# Binder interface review: a YgiT-type zinc finger protein

A histidine lies just short of the C-terminus of this bacterial YgiT-type zinc finger protein, followed only by a proline and a threonine. That tail, nearby loops and the faces of the target's helices formed the site for a 63-residue helical minibinder.

Target sequence: MTKPCSKCKGEMSMQILDPFHGEEGDLKLSVQQMPSLICSQGHKRFIHIEFAAQLMDLMASPETFSSIPGAAKKGLFRKHYHCPGCDVELPASPTGRETLEVVADLSNAEPFKVVIEVPVFQCSGCGKVSIHSAEESGRLAFKATEHAYRSIDIHPT

Starting binder: MTEKEKKQLRALKSGRLFLKFEDAPKRIFSPEDVDEMYEEYEELFNENGLDFEEAMEEFYKNQ

Backbone model:
């Protein structure tokens, strides 16, 4: 038997959440089919103490963004980003988003998906797209995940 | 590595992620929820022979 709901003391059962969303800057994400413990009054809780952290670590990991090339960073004091292929300076603002589907295979849970719309910069010289870095995209995704958690008022375990 | 040391490492890893990201729990959860999280982590650390506040202060110091 799981711990009673800390808000209403009712029983909690595992349910699959409707898609929920987060964003940070130009990065957006949609968490799809994430499991949660939910009571009859609709209070939500992570299914175990490590769950929230595992998902956030996945979102922040550079490997998560490894399929999109990173820009060449130049300059000591003011950073400039250049196309990694042709070395043309990239636009100052994102020119679009690339969709990444990330499988979240967390402990003690069925796998679910996070769909991430990653801001990208299209090279004016060769037309290829890149991100600034996997580290920057990970920081945005981490914050977007915080926003997503807040948006559904999910509670720790 | 001993089984005790493996359990201690798992506990540290669980707490470290949230603290590494600048008090993420405080940005996500209510103060009441953060207090509950702290109590659960403190219990987990104590069960594995660790003091949660000491481990977290050492973590911050050695970042």
């Amino acid at each position: 038997m799981t711990k009673p709901c800390s808000k209403c003391k009712g029983e909690m059962s595992m349910q699959i959440l409707d898609p929920f969303h987060g964003e940070e800057g130009d990065l957006k994400l949609s968490v799809q089919q994430m499991p949660s413990l939910i009571c009859s009054q609709g209070h939500k809780r992570f299914i175990h103490i490590e769950f929230a952290a595992q998902l956030m670590d996945l979102m922040a990991s550079p490997e998560t963004f490894s399929s999109i090339p990173g820009a060449a960073k130049k300059g000591l004091f003011r950073k400039h980003y250049h196309c990694p292929g042709c070395d043309v300076e990239l636009p100052a603002s994102p020119t679009g988003r690339e969709t990444l589907e990330v499988v979240a295979d967390l402990s003690n849970a069925e796998p679910f998906k996070v769909v991430i719309e990653v801001p990208v910069f299209q090279c004016s010289g060769c037309g290829k797209v890149s991100i600034h870095s996997a580290e920057e995209s990970g920081r945005l995704a981490f914050k977007a995940t915080e926003h997503a958690y807040r948006s559904i008022d999910i509670h720790p375990t | 590595m001993t089984e005790k040391e493996k359990k201690q490492l798992r506990a540290l890893k669980s707490g470290r992620l949230f603290l590494k990201f600048e008090d993420a729990p405080k940005r996500i959860f209510s103060p009441e929820d953060v207090d509950e999280m702290y109590e659960e982590y403190e219990e987990l650390f104590n069960e594995n022979g660790l003091d949660f506040e000491e481990a977290m202060e050492e973590f911050y110091k050695n970042q």

All structures and binding outcomes here were computed, and none was checked by experiment. Each design was made from the best binder so far, called the template, and compared with it. Substitutions always refer to the binder.

## The binder's loop and its flanking helices

Design 1, F29A, was predicted to bind much more weakly. In the starting binder, F29 sat in the loop between the first two helices and packed against target F46, H155 and P156. With alanine there, no reliable bound arrangement emerged. A methyl group probably could not fill the space that the ring had occupied between these side chains.

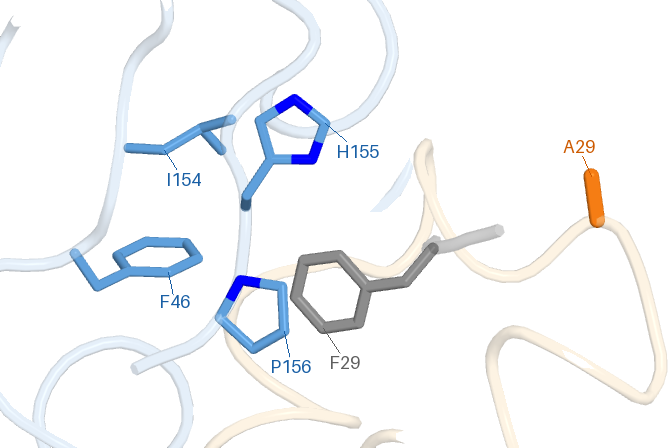
F29A overlaid on the template's pose near target F46, I154, H155 and P156, with the old side chain in gray, the new one in orange and target residues in blue. In every panel, a dashed line is a polar contact in that particular model; the discussion ignores those that don't recur across predictions.

Design 2 paired F18I with Y41M and was a far poorer predicted binder, with no dependable placement on the target. Binder F18, in helix 1, had made no consistent target contact, while Y41, in helix 2, had rested on target I49. Lost aromatic packing or a disturbed binder fold could have been responsible.

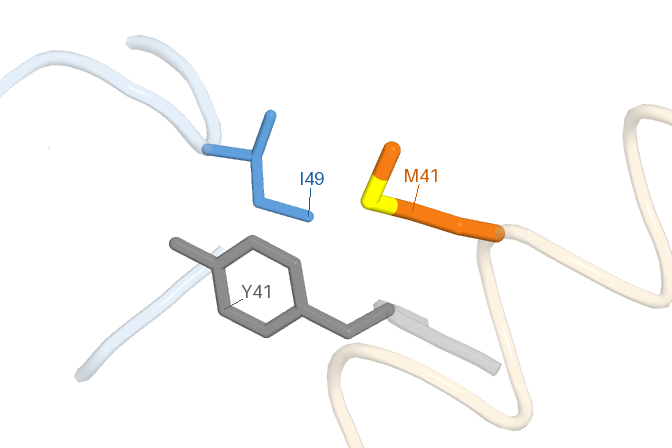
Y41M overlaid on the template's pose beside target I49.

In design 3, L17P and D33N together were expected to hurt badly, and the binding mode became uncertain. Binder L17 had lain against target A53 and D57. Binder D33, in helix 2, had formed a salt bridge with target K7, hydrogen-bonded to H155 and packed on H155 and P156. Asparagine removed the charge, but a proline inside helix 1 was an equally plausible cause, since it cannot donate a backbone hydrogen bond.

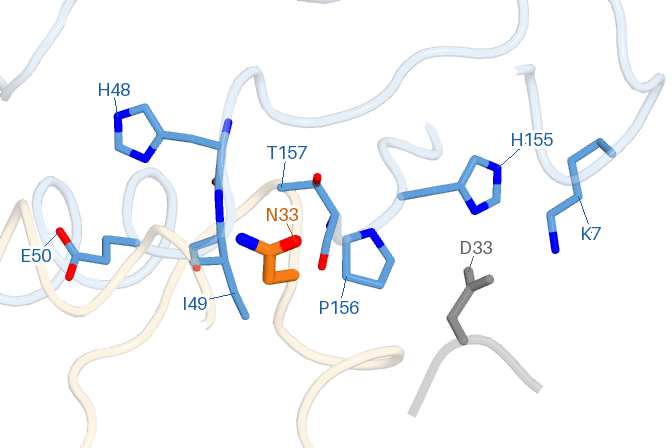
D33N overlaid on the template's pose among target K7, H48, I49, E50, H155, P156 and T157.

Design 4, with I28Q and E40D, was predicted to bind far more weakly and could not be placed with confidence. Binder I28, at the end of helix 1, had nestled against target M56, E146 and Y149. Binder E40 had paired with target K3 and touched I49 and T157. Glutamine put a polar group on a largely hydrophobic patch, and aspartate shortened the acid's reach; either might have mattered.

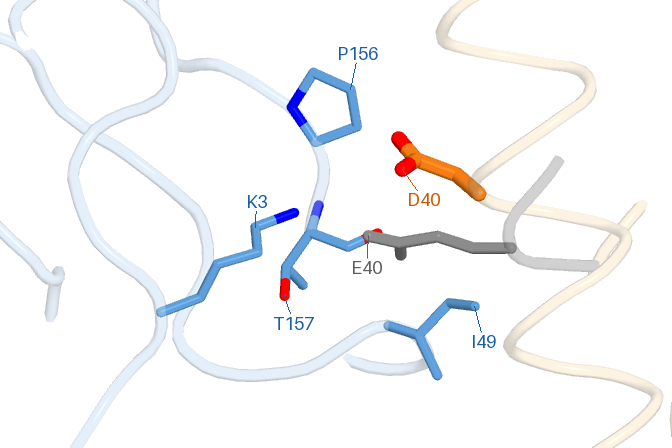
E40D overlaid on the template's pose near target K3, I49, P156 and T157.

S14D and D33H made design 5 a much poorer predicted binder, lacking a settled pose. Binder S14, in helix 1, had sat against target E50, so aspartate may have introduced repulsion. Histidine at 33 also replaced the acid facing target K7 with a bulkier ring.

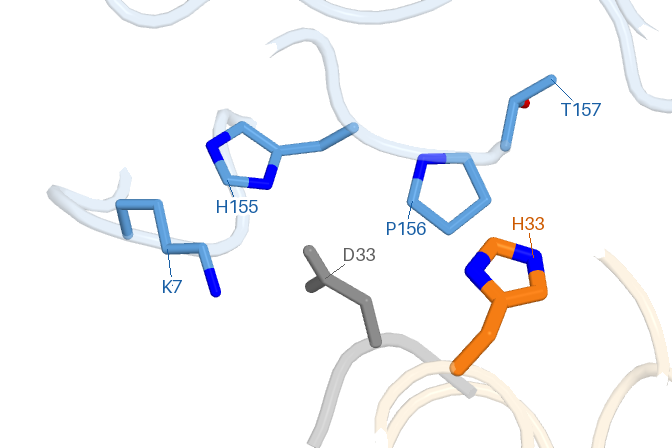
D33H overlaid on the template's pose near target K7, H155, P156 and T157.

## Helix 1 and the target's helical face

Design 6 combined R27A with E36D, a pair expected to hurt considerably. Binder R27 had formed a salt bridge with target E146, though it also lay near the like charge of K143. Binder E36 had only grazed target K3 and S6. The variant's position was unresolved, and losing the bridge seemed the likelier cause, although it was not tested alone.

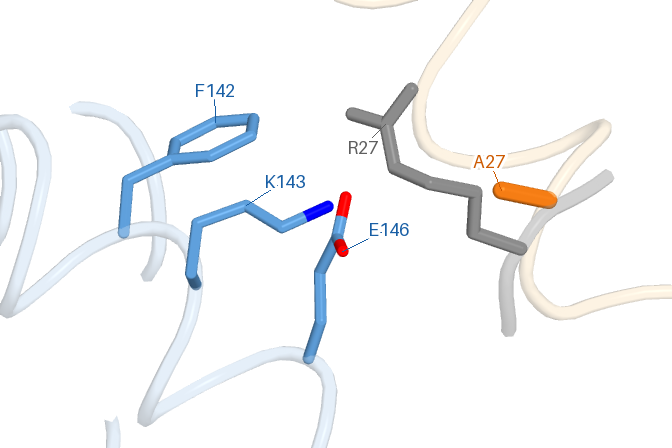
R27A near target F142, K143 and E146.

Design 7, F21Y with F29I, was predicted to bind much more weakly. Binder F21, in helix 1, had packed on target F142, and tyrosine preserved its ring. Isoleucine at 29 kept a hydrophobic side chain but gave up the flat surface that had met target F46 and the tail. No trustworthy complex was obtained to tell these effects apart.

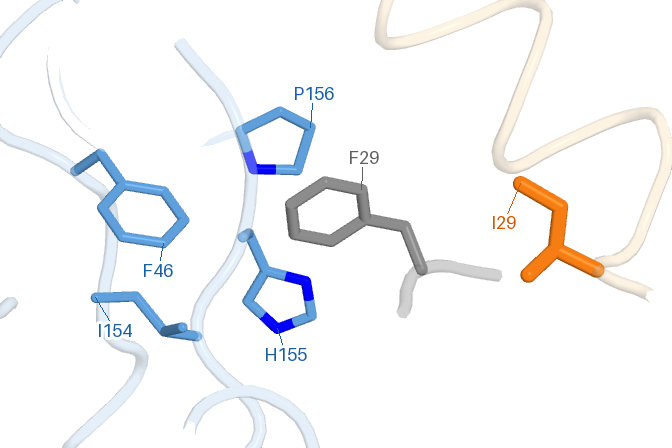
F29I overlaid on the template's pose near target F46, I154, H155 and P156.

With F21K and E32S, design 8 was a far poorer predicted binder and had no well-defined pose. Lysine placed a charge where a ring had met target F142, while serine removed the salt bridge from binder E32 to target K7. Both changes could have been costly.

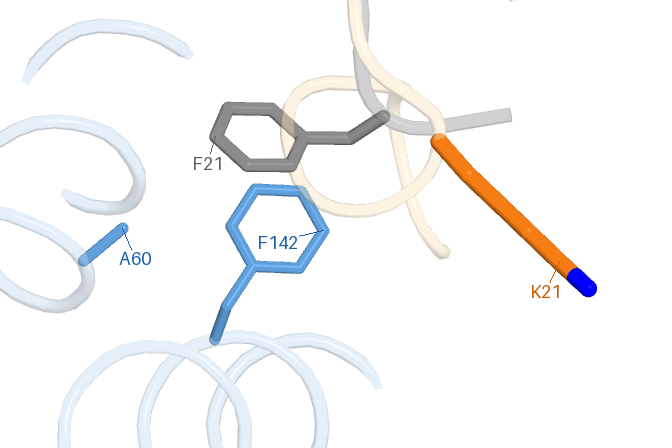
F21K overlaid on the template's pose near target A60 and F142.

S14Q and R27I, in design 9, were expected to hurt severely, leaving the docking uncertain. Glutamine needed more room than serine beside target E50, and isoleucine could not replace arginine's salt bridge to target E146. The shared loss of that bridge with design 6 suggested, without proving, that it mattered.

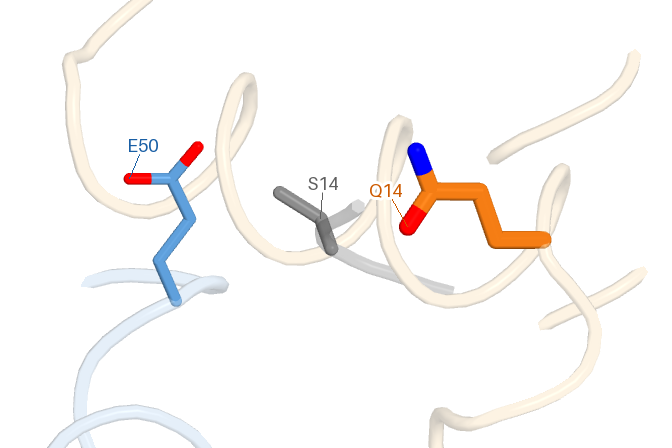
S14Q overlaid on the template's pose beside target E50.

Design 10 carried F21H and Y41R and was predicted to bind far more weakly, without a credible bound model. Both substitutions put more polar side chains against hydrophobic partners, target F142 and I49 respectively, which may have weakened the packing on both binder helices.

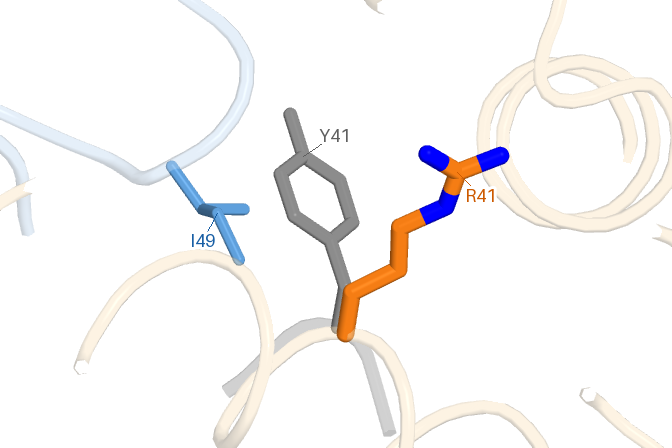
Y41R overlaid on the template's pose beside target I49.

## Helix 2 and the target's tail

Design 11, D33K, was a much poorer predicted binder, and its placement was unreliable. Aspartate's salt bridge to target K7 and hydrogen bond to H155 gave way to a long, positive side chain. Repulsion from that lysine, or crowding against the tail, was a reasonable explanation.

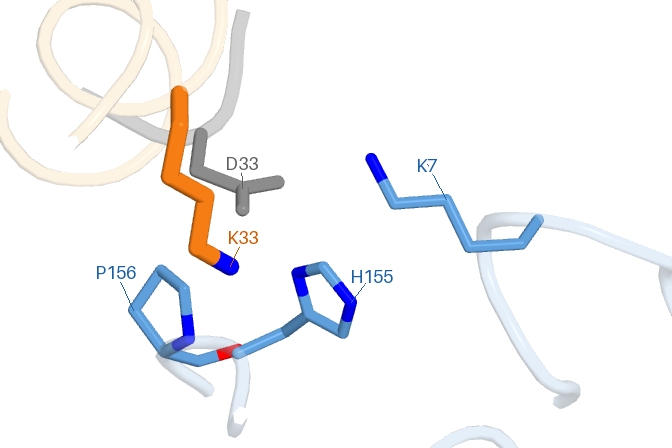
D33K overlaid on the template's pose near target K7, H155 and P156.

Design 12, K7A with D33A, was predicted to bind more tightly and became the template. Binder position 7, in helix 1, had no steady target contact before or after. A33 gave up the salt bridge to the target's own K7 and the hydrogen bond to H155, but still packed on H155 and P156. Binder E36 gained a hydrogen bond to target H155 and E40 gained one to T157, while F29 lost touch with H155.

The aspartate's polar contacts were therefore dispensable in this design. A small side chain may have let helix 2 settle against the tail, which would fit the results with the larger asparagine, histidine and lysine. The gain could not be divided between the two alanines, however.

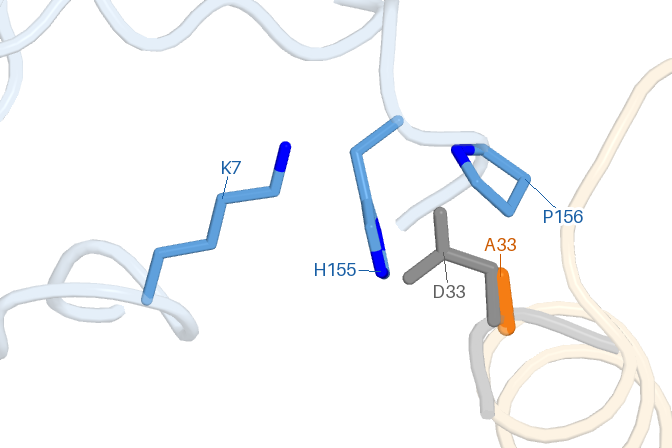
D33A near target K7, H155 and P156.

## The hydrophobic patch around target M56 and F142

In design 13, F21Q and F29Y were expected to hurt greatly. In the new template, binder F21 had packed on target A53, D57 and F142, and F29 on target F46 and P156. Glutamine reduced the nonpolar surface at 21, and tyrosine added a hydroxyl that may not have fitted at 29. The variant found no convincing pose.

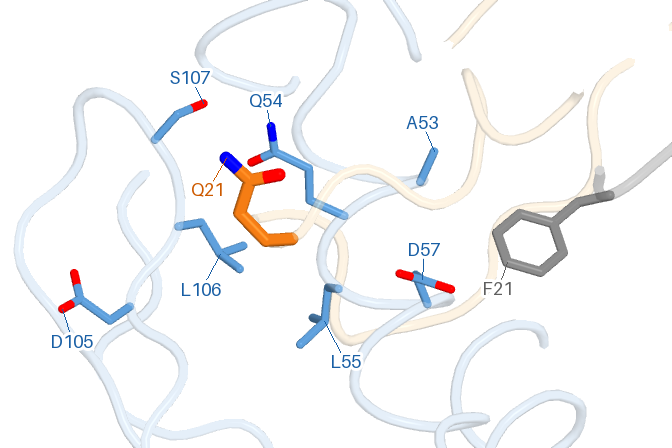
F21Q overlaid on the template's pose, with target A53, Q54, L55, D57, D105, L106 and S107 drawn.

Design 14, F21Y with F29K, was predicted to bind much more weakly and also lacked a clear binding mode. The ring at 21 remained, but a flexible, charged lysine seemed a poor replacement for phenylalanine against target F46 and P156.

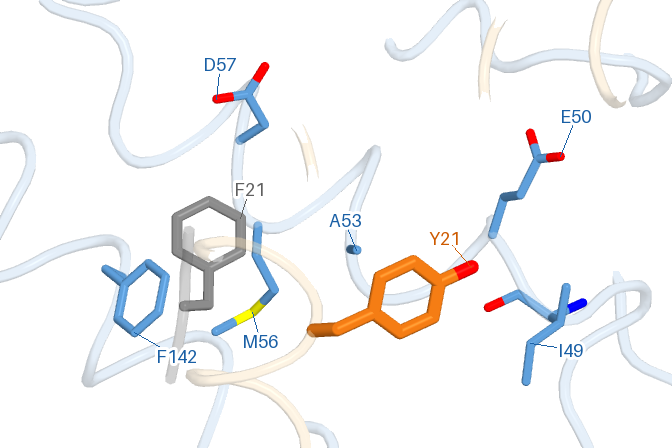
F21Y overlaid on the template's pose near target I49, E50, A53, M56, D57 and F142.

Design 15, P25L, was a far better predicted binder and took over as the template. The proline, late in helix 1, had made no lasting target contact, whereas leucine packed on target M56. Binder F29 also gained packing on target I154, and E36 lost its hydrogen bond to H155. This substitution stood alone, so the gain belonged to it. Leucine probably extended the hydrophobic contact, and removing proline may also have steadied the helix.

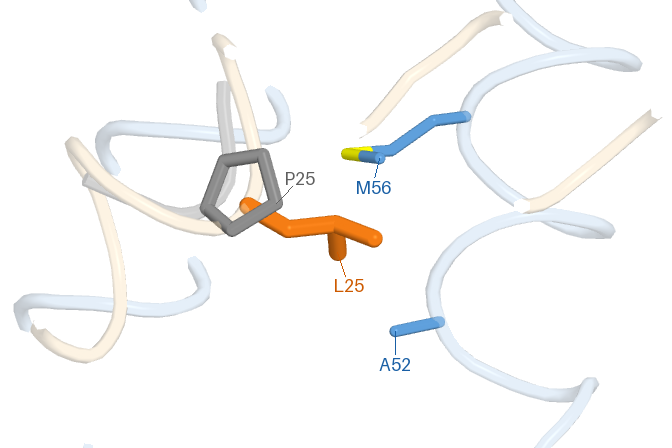
P25L near target A52 and M56.

F21Y and M56K, in design 16, were expected to help, and both were carried into the template. Y21 kept phenylalanine's packing on target A53, M56, D57 and F142 and added a hydrogen bond to D57. The binder's own position 56, in helix 3, had no steady target contact as methionine or lysine. The hydrogen bond was the visible candidate for the gain, though M56K could have contributed. Tyrosine's acceptance here suggested that the F29 substitutions had driven the losses in designs 7 and 14, with the caveat that the templates differed.

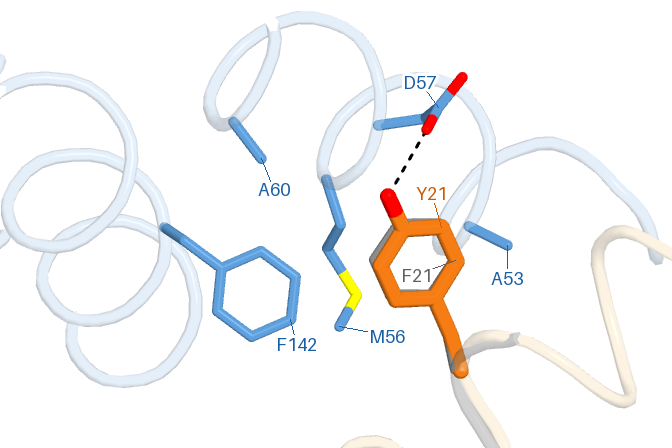
F21Y near target A53, M56, D57, A60 and F142.

Design 17, L17W with I28N, was predicted to bind far more weakly. Tryptophan kept leucine's contacts with target Q54 and D57 but lost A53. Asparagine hydrogen-bonded to target E146 and R150 and still packed on E146, but abandoned M56 and Y149. Binder Y21 also lost target M56, F29 traded I154 for H155, A33 lost H155, and E36 gained packing and a hydrogen bond at T157. The new polar contacts apparently did not repay the lost hydrophobic packing.

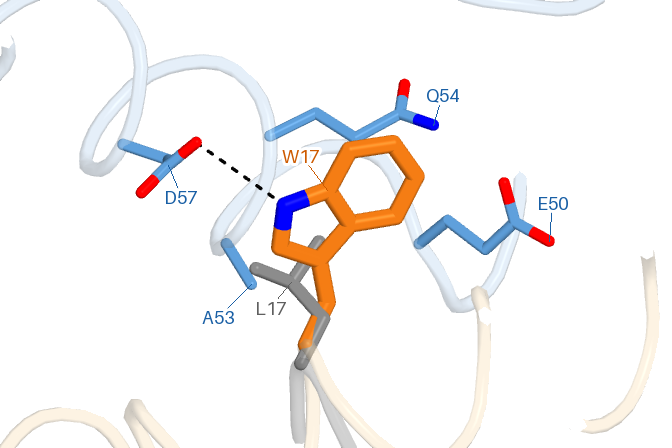
L17W near target E50, A53, Q54 and D57.

L25W and E47K left predicted binding essentially unchanged in design 18, and the template stayed. Tryptophan reached target A52 and A53 as well as M56, but binder L17 lost target Q54 and D57, and F29 lost I154. Binder position 47, in helix 2, had no regular target contact with either charge. The larger ring may simply have gained packing at its neighbours' expense.

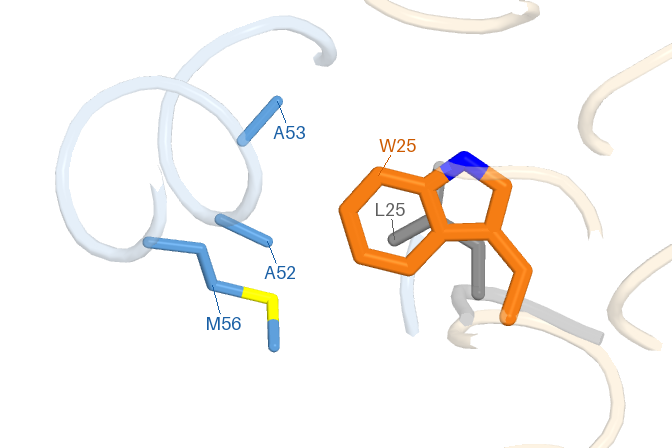
L25W near target A52, A53 and M56.

Design 19, Y21M with M37L, was about as good a predicted binder as the template, which was retained. Methionine at 21 preserved the packing on target A53, M56, D57 and F142 without the hydrogen bond. Leucine at 37, in helix 2, kept target I49 and T157 but lost P156. Unless the two effects offset each other, hydrophobic coverage at 21 mattered more than the ring or its hydroxyl.

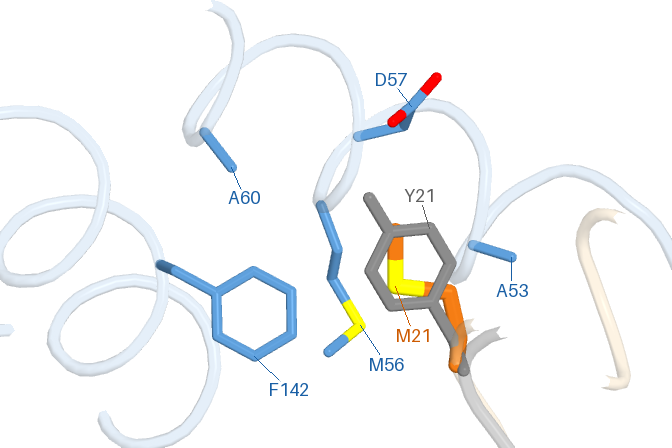
Y21M near target A53, M56, D57, A60 and F142.

## The whole interface

The best binder was design 16, carrying K7A, F21Y, P25L, D33A and M56K. It was predicted to bind far more tightly than the starting binder, with a confidently modelled interface.

Final binder: MTEKEKAQLRALKSGRLFLKYEDALKRIFSPEAVDEMYEEYEELFNENGLDFEEAKEEFYKNQ

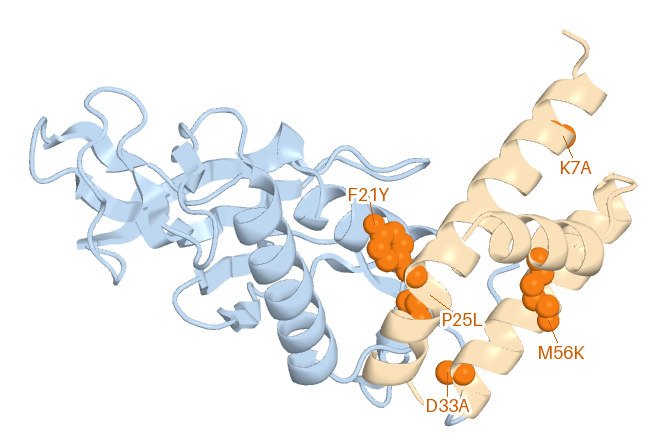
The final complex, with the target in pale blue, the binder in pale orange and side chains that differ from the start as orange spheres.

The predictions favored a continuous hydrophobic face on binder helix 1, with L17, Y21, L25 and I28 covering target A53, M56, F142 and Y149. Leucine at 25 was the clearest single gain, and tryptophan brought no evident advantage. Position 21 accepted phenylalanine, tyrosine or methionine. In the loop, the predictions favored phenylalanine at 29 against target F46, I154 and P156; every design that replaced it fared much worse.

On helix 2, the favored arrangement put a small residue at 33 against target H155 and P156, methionine or leucine at 37, and Y41 on target I49. Polar contacts bordered this packing: binder S14 with target E50, K20 with D57, R27 with E146, and E40 with K3 and T157. None was tested in isolation.

The predictions argued against shrinking F29 or putting lysine at 33. On weaker evidence from paired substitutions, they also discouraged proline at 17, lysine, histidine or glutamine at 21, polar residues at 28, and giving up R27 or Y41.